The binder covers a broad surface on a DUF4252 domain-containing protein from Pedobacter, where helices and strands present aromatic and aliphatic side chains alongside several charged ones. It is a 65-residue minibinder with three helices.

Target: MMKKLFLTLSLLLLINVAFSQTYRENINTSFKVYCDLMREGQLEKAFDYVHPDLFTIVPKADMLKMFNTLFNSGEFTFKFLDFSIKKFNEPLIVEGKHYVVFKYNSNIAMKFNQMDSTKYDLMKVGLANKFGSENVTLDKASGFFKINAEKKSIAISTNGATDWKFVNIEPEQRIIMEKLLPKAVRDEVF

Starting binder: VFEEILKKSEKFAEEMEEELEKNPDDDDVALKVVNLFLDFLPFFGFPFVSVKLIKVLFKFLRRDR

The predicted pose of the binder on its target:
């Protein structure tokens, strides 16, 4: 009876540890799919990985218009070269929803397709001010700026395991974040 | 909230376009335009920048002069 109880309790603990590790793998997988869809320009499919409350603030049609103006007008080339999640915060559970703040690193390349070369140094200064000079390089032959950026995102799920939806954290857009996120989550981020 | 952000972005676009017309060679004005655009540029976020501001930036950067 004592050995049987001990084996049962040990098995339950192993199951719980495996479940806890699995949710971070699911966030990783979903975030990669999301980023790949964005990289490929499949914005409507990428919307399936976005926290749906955002679309009550910014209609999908307006989002598509702004995105197409940047990325499909032939004026701008933006490529996600690599991404990796660096750190997960512990989950916050608010009103049954699970929130996981995480940091990720991205290597991106961007080109303003018709930029006058006399403006290259100006743009490099602007990018260096934003990301740090050690994180920005310019290939003058191609006109591509390469940027190493560390950013935060939030994964949101109704079950804490699967169906993770994302909200990027943008300091300049705090007012939007206040409408999307509970105070406890905002306090962890800001 | 979204409409107010767009109106603010459009007002910025008008002001920046006007400043660039007055001072086309002023590096300080040019850097302000770049910095404002980069604050709105989505690296994985969704842009809350007006089409008008985007077009002002592309016009400023254009190489065929």
């Amino acid at each position: 009876m004592m050995k049987k109880l001990f084996l049962t309790l040990s098995l339950l603990l192993l199951i719980n540890v495996a479940f806890s590790q699995t949710y971070r793998e699911n966030i990783n997988t979903s975030f990669k799919v999301y980023c790949d869809l964005m990289r490929e320009g499949q914005l409507e499919k990428a919307f399936d990985y976005v926290h749906p409350d955002l679309f009550t603030i910014v209609p999908k049609a307006d989002m598509l218009k702004m995105f197409n103006t940047l990325f499909n007008s032939g004026e701008f080339t933006f490529k996600f070269l690599d991404f990796s999640i660096k750190k997960f915060n512990e989950p916050l559970i608010v009103e049954g929803k699970h929130y996981v703040v995480f940091k990720y690193n991205s290597n991106i390349a961007m080109k303003f397709n018709q930029m006058d070369s006399t403006k290259y140094d100006l743009m490099k200064v602007g990018l260096a001010n934003k990301f740090g000079s050690e994180n920005v390089t310019l290939d003058k032959a191609s006109g591509f700026f390469k940027i190493n950026a560390e950013k935060k995102s939030i994964a949101i799920s109704t079950n804490g395991a699967t169906d993770w939806k994302f909200v990027n954290i943008e300091p300049e857009q705090r007012i939007i974040m206040e409408k999307l996120l509970p105070k406890a989550v905002r306090d962890e981020v800001f | 909230v979204f409409e107010e952000i767009l109106k603010k972005s459009e007002k910025f676009a008008e002001e920046m376009e006007e400043e660039l017309e007055k001072n086309p060679d002023d590096d300080d004005v040019a850097l302000k335009v770049v910095n404002l655009f980069l604050d709105f540029l989505p690296f994985f976020g969704f842009p809350f920048v007006s089409v008008k501001l985007i077009k002002v930036l592309f016009k400023f950067l254009r190489r065929d002069r």

Every structure and effect here is computed, not measured. Each design adds substitutions to the template, the best binder so far.

## Design 1

Problem: Binder Ile and Tyr replace Val34, which touches target Leu122 and Met123, and Phe60, which touches target Lys119 and Leu122. Does V34I+F60Y improve, impair or maintain predicted binding?

Solution: It likely improves it, and becomes the template. Ile34 keeps both neighbours, while Tyr60 keeps Lys119. The larger isoleucine may fill its hydrophobic patch better, though neither substitution is tested alone.

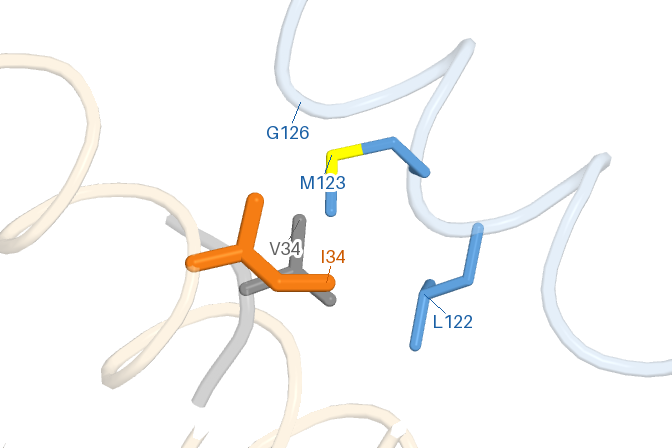
V34I, with the old side chain gray, the new one orange, and target Leu122, Met123 and Gly126 blue. Throughout, dashed lines are the polar contacts of just the one model drawn; some don't hold up in repeat predictions, and the text doesn't count them.

## Design 2

Problem: Binder Phe43 lies against target Phe78 and Phe80, and binder Tyr60 against target Lys119. Would you keep F43A+Y60D or drop it?

Solution: Drop it; predicted binding suffers greatly. No reliable bound arrangement emerges, so the new contacts are unknown. Losing two aromatic rings plausibly removes too much packing.

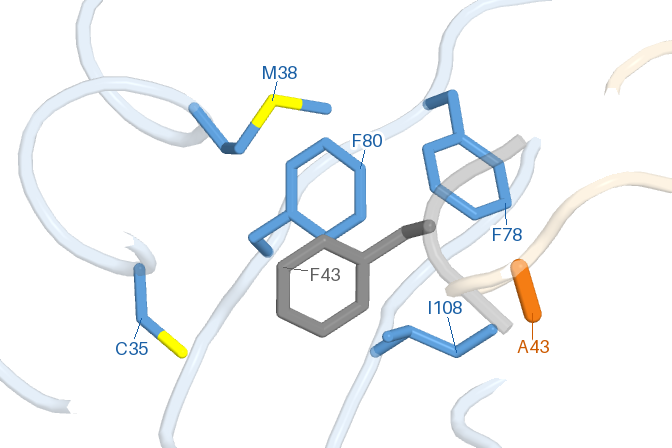
F43A near target Phe78, Phe80 and Ile108.

## Design 3

Problem: Binder loop residue Phe44 touches target Ile108, Ala149 and Lys151, while binder Val51 meets target Thr69. Is complex formation favoured or disfavoured by F44L+V51E?

Solution: Favoured, in the prediction, and both substitutions join the template. Leu44 sits among target Phe31, Tyr34, Met38, Phe83 and Tyr104, with backbone hydrogen bonds to Tyr34 and Asn168. Glu51 only grazes Thr69. Leucine may seat the loop better in this aromatic pocket.

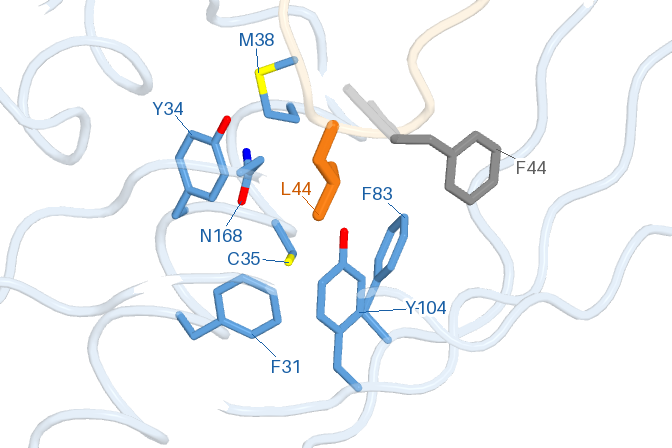
F44L among target Phe31, Tyr34, Met38, Phe83 and Tyr104.

## Design 4

Problem: Binder Phe37 contacts target Leu70, Phe76, Met110 and Phe112, and binder Arg62 forms a salt bridge with target Glu75. Does F37Y+R62K undermine what the template does well?

Solution: Yes, it undermines predicted binding. Lys62 preserves the salt bridge, but Tyr37 retains only Phe112. Its hydroxyl may be unwelcome in such greasy surroundings.

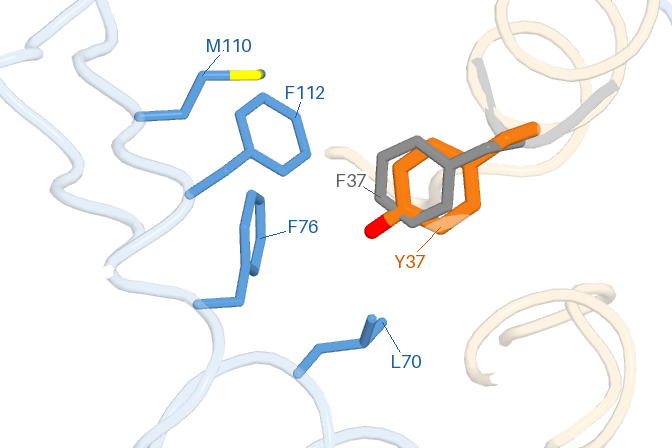
F37Y beside target Leu70, Phe76, Met110 and Phe112.

## Design 5

Problem: Binder Leu44 occupies the aromatic pocket, and binder Arg62 reaches target Glu75, Asn113 and Gln114. Is predicted binding worse or better with L44F+R62Y?

Solution: Worse. Phe44 still contacts the pocket extensively, while Tyr62 hydrogen-bonds to Glu75 without a salt bridge. Crowding or lost charge pairing could be responsible.

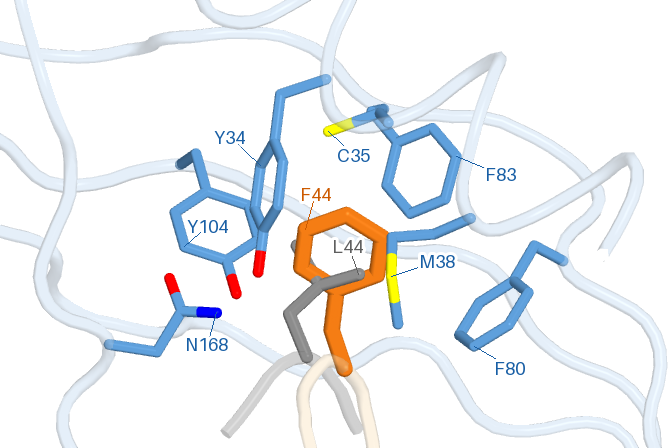
L44F among target Tyr34, Cys35, Phe80, Phe83 and Tyr104.

## Design 6

Problem: Binder Asp27 rests on target Leu122, and the backbone of binder Arg63 hydrogen-bonds to target Lys119. Does D27E+R63L improve, impair or maintain predicted binding?

Solution: It likely maintains it, and the template stays. Both contacts survive, probably because glutamate resembles aspartate and a backbone bond needs no particular side chain.

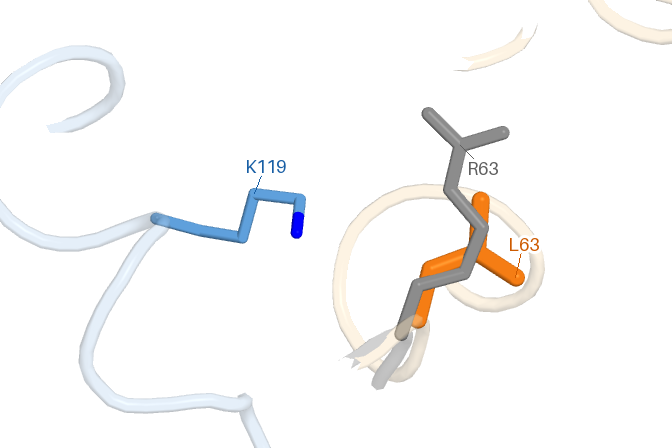
R63L next to target Lys119.

## Design 7

Problem: Binder Leu31 covers target Leu122 and Val125, while binder Arg62 pairs with target Glu75. Would you keep L31S+R62M or drop it?

Solution: Drop it; modelled binding suffers. Ser31 hardly reaches Leu122, and Met62 touches target Glu75, Phe112 and Gln114 with no charge to offer. Reduced hydrophobic cover and the missing salt bridge may both contribute.

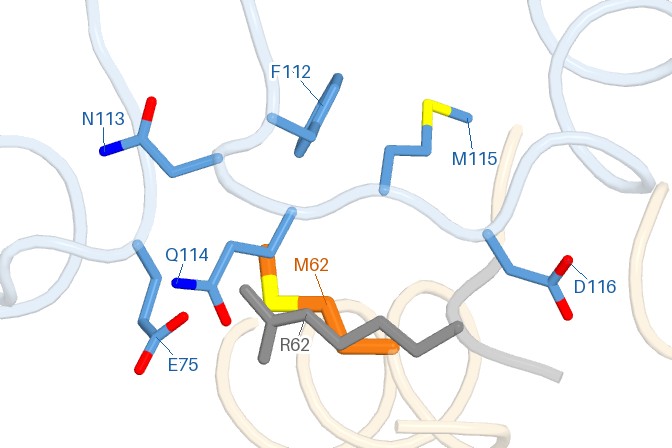
R62M near target Glu75, Phe112 and Gln114.

## Design 8

Problem: Binder Gly45 just brushes target Phe67, Asn168 and Glu170, and binder Arg62 bridges to target Glu75. Is complex formation favoured or disfavoured by G45Y+R62A?

Solution: Neither; the prediction is about the same, and the template stays. Tyr45 reaches target Tyr34, Val50, Leu54 and Val167 and hydrogen-bonds to nearby backbone, while Ala62 keeps only target Gln114. A gain in the loop may offset the lost salt bridge.

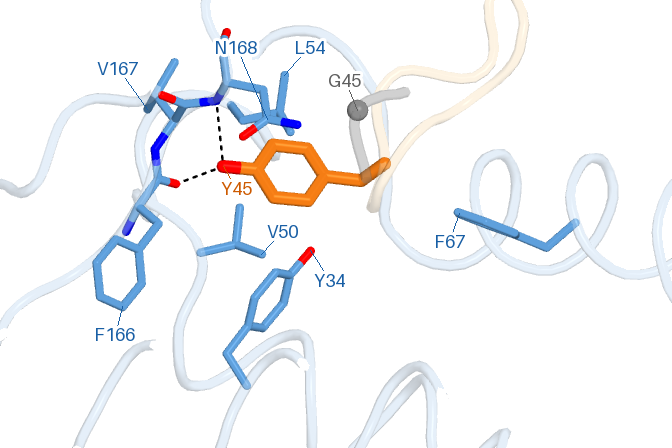
G45Y among target Tyr34, Val50, Leu54 and Val167.

## Design 9

Problem: Binder Asp39 forms a salt bridge with target Lys130, and binder Phe58 leans on target Glu75, Phe76 and Phe112. Does D39S+F58R undermine the template's strengths?

Solution: Yes, predicted binding falls sharply. Ser39 loses Lys130, and Arg58 pairs with Glu75 but leaves both phenylalanines. The new salt bridge apparently cannot repay those losses.

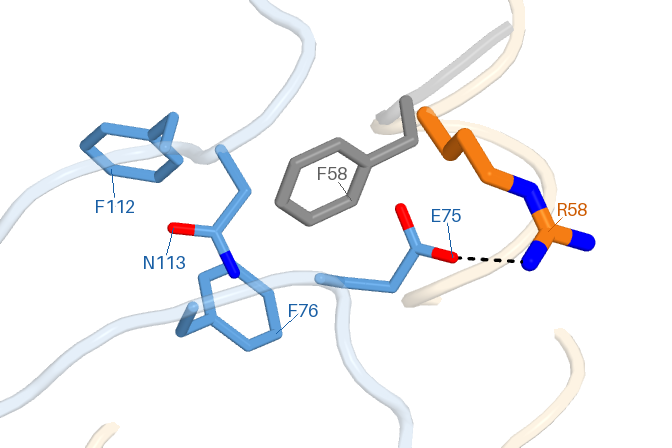
F58R beside target Glu75, Phe76 and Phe112.

## Design 10

Problem: Phe2, in the binder's first helix, touches target Val58, Asp62 and Met66, while binder Arg63 bonds through its backbone to target Lys119. Is predicted binding worse or better with F2Y+R63L?

Solution: Worse. Tyr2 adds target Ile57, and Leu63 shifts to target Asp116. Since R63L is tolerated in design 6, suspicion falls on the tyrosine, though its contacts do not explain the decline.

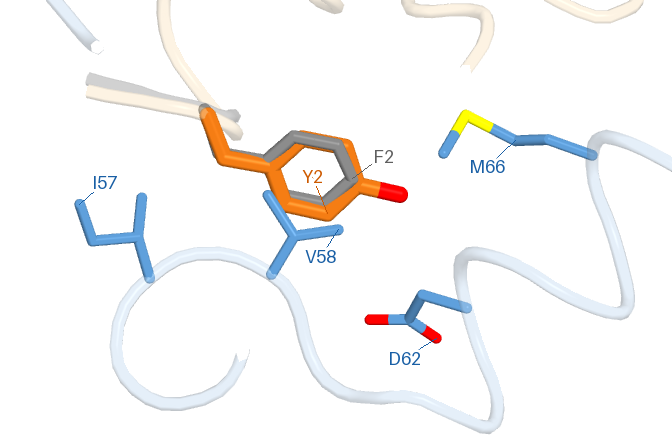
F2Y against target Ile57, Val58, Asp62 and Met66.

## Design 11

Problem: Binder Leu31 sits on target Leu122 and Val125, and binder Leu44 fills the aromatic pocket. Does L31Y+L44M improve, impair or maintain predicted binding?

Solution: It likely impairs it. Tyr31 keeps its neighbours and adds a hydrogen bond to target Asn129. Met44 stays in the pocket but loses target Phe31 and the backbone bond to target Tyr34. Flexible methionine may fit less snugly than branched leucine.

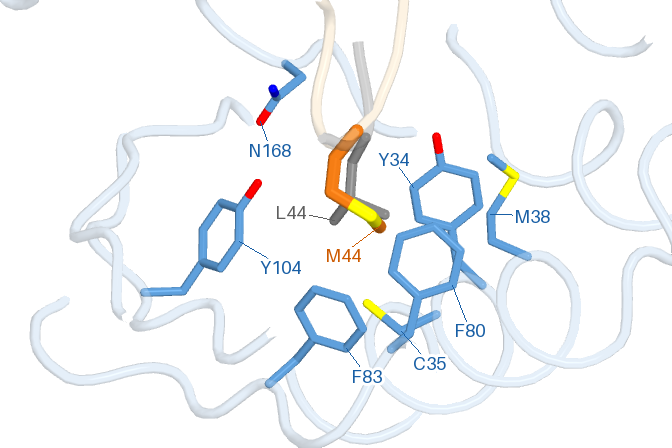
L44M among target Tyr34, Cys35, Phe80, Phe83 and Tyr104.

## Design 12

Problem: Binder Ile34 contacts target Leu122 and Met123, and binder Phe48 contacts target Gln173 and Ile176. Would you keep I34E+F48D or drop it?

Solution: Drop it; predicted binding suffers badly, and the binder cannot be placed with confidence. Burying carboxylates against largely hydrophobic patches is probably too costly.

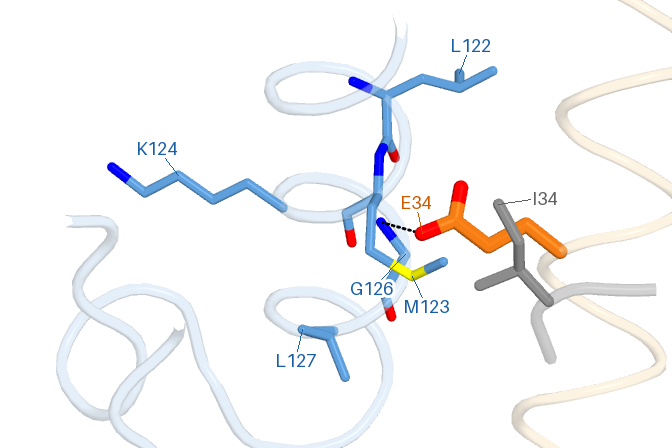
I34E near target Leu122, Met123 and Leu127.

## Design 13

Problem: Binder Pro47 lies on target Met66 and Phe67, and binder Leu61 on target Phe112, Met115 and Met123. Is complex formation favoured or disfavoured by P47I+L61Q?

Solution: Strongly disfavoured, as modelled. Ile47 moves to target Glu170 and Gln173. Gln61 gains hydrogen bonds but loses Met123 and a backbone bond with target Asp116. Proline may shape the loop, and polar glutamine may poorly suit the methionine-lined site.

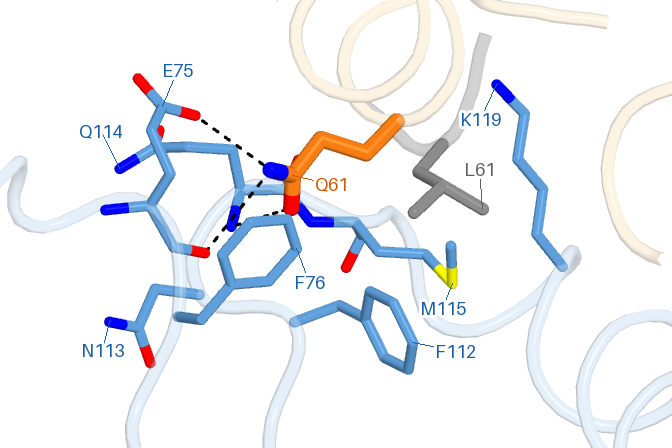
L61Q beside target Glu75, Phe112, Gln114 and Met115.

## Design 14

Problem: Binder Leu61 occupies that same methionine-lined site, while binder Asp64 skims target Asp116. Does L61V+D64K undermine what the template does well?

Solution: No, it is predicted to build on it, and becomes the template. Val61 keeps target Phe112, Met115 and the backbone bond with Asp116, and Lys64 settles against Asp116. Valine preserves hydrophobic character, and a positive charge near that aspartate may help, although no salt bridge appears.

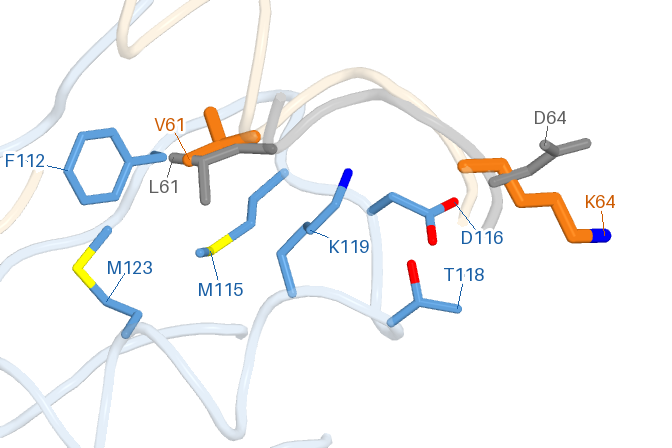
L61V+D64K near target Phe112, Met115 and Asp116.

## Design 15

Problem: Binder Asp39 pairs with target Lys130 close to the like charge of target Glu172, and binder Tyr60 rests on target Lys119. Is predicted binding worse or better with D39G+Y60D?

Solution: Much worse. Gly39 scarcely contacts either neighbour, while Asp60 forms a salt bridge with Lys119. Glycine removes a charge pair and may loosen the second helix; losing the tyrosine ring could also matter.

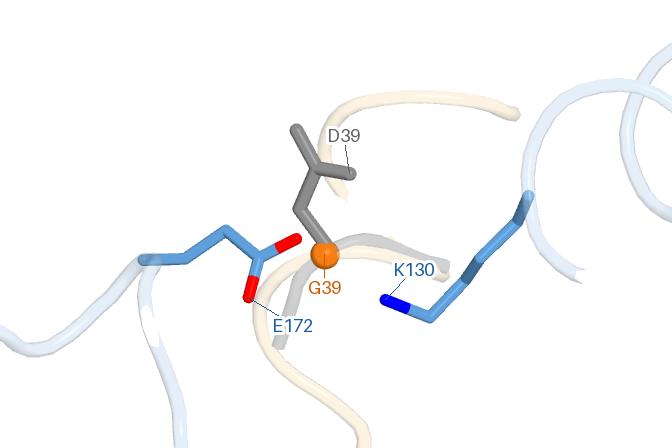
D39G beside target Lys130 and Glu172.

## What the target wants

Design 14 is the overall best, carrying V34I+F44L+V51E+F60Y+L61V+D64K. It is predicted to bind far better than the starting binder, with a confidently modelled interface.

Final binder: VFEEILKKSEKFAEEMEEELEKNPDDDDVALKVINLFLDFLPFLGFPFVSEKLIKVLFKYVRRKR

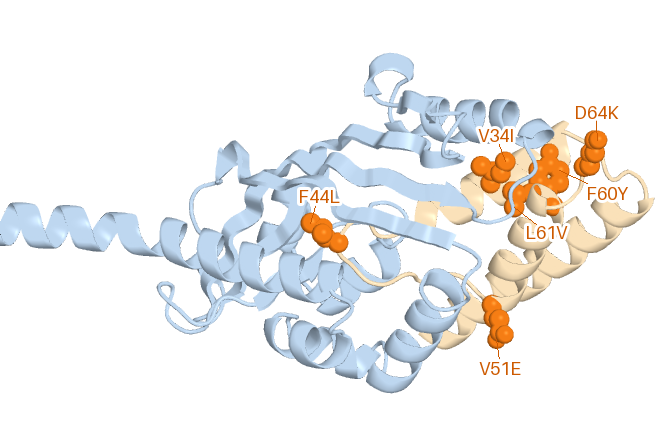
The final complex, with the target pale blue, the binder pale orange and substituted side chains as orange spheres.

Because substitutions come in pairs, preferences at single positions are inferences. The predictions favour a hydrophobic binder loop built on Phe43, Leu44, Pro47 and Phe48, with leucine ahead of phenylalanine or methionine in the aromatic pocket. Along the binder's helices, they favour phenylalanine at 2, 37 and 58, aliphatic side chains at 31, 34 and 61, and an aromatic ring at 60.

Charges fare best facing an opposite charge: binder Asp39, Arg62 and Lys64 sit by target Lys130, Glu75 and Asp116, respectively, although Arg62 can go when binder Tyr45 is added. The predictions disfavour shrinking the loop's aromatic residues or making the main hydrophobic contacts polar, even when that buys a new hydrogen bond or salt bridge.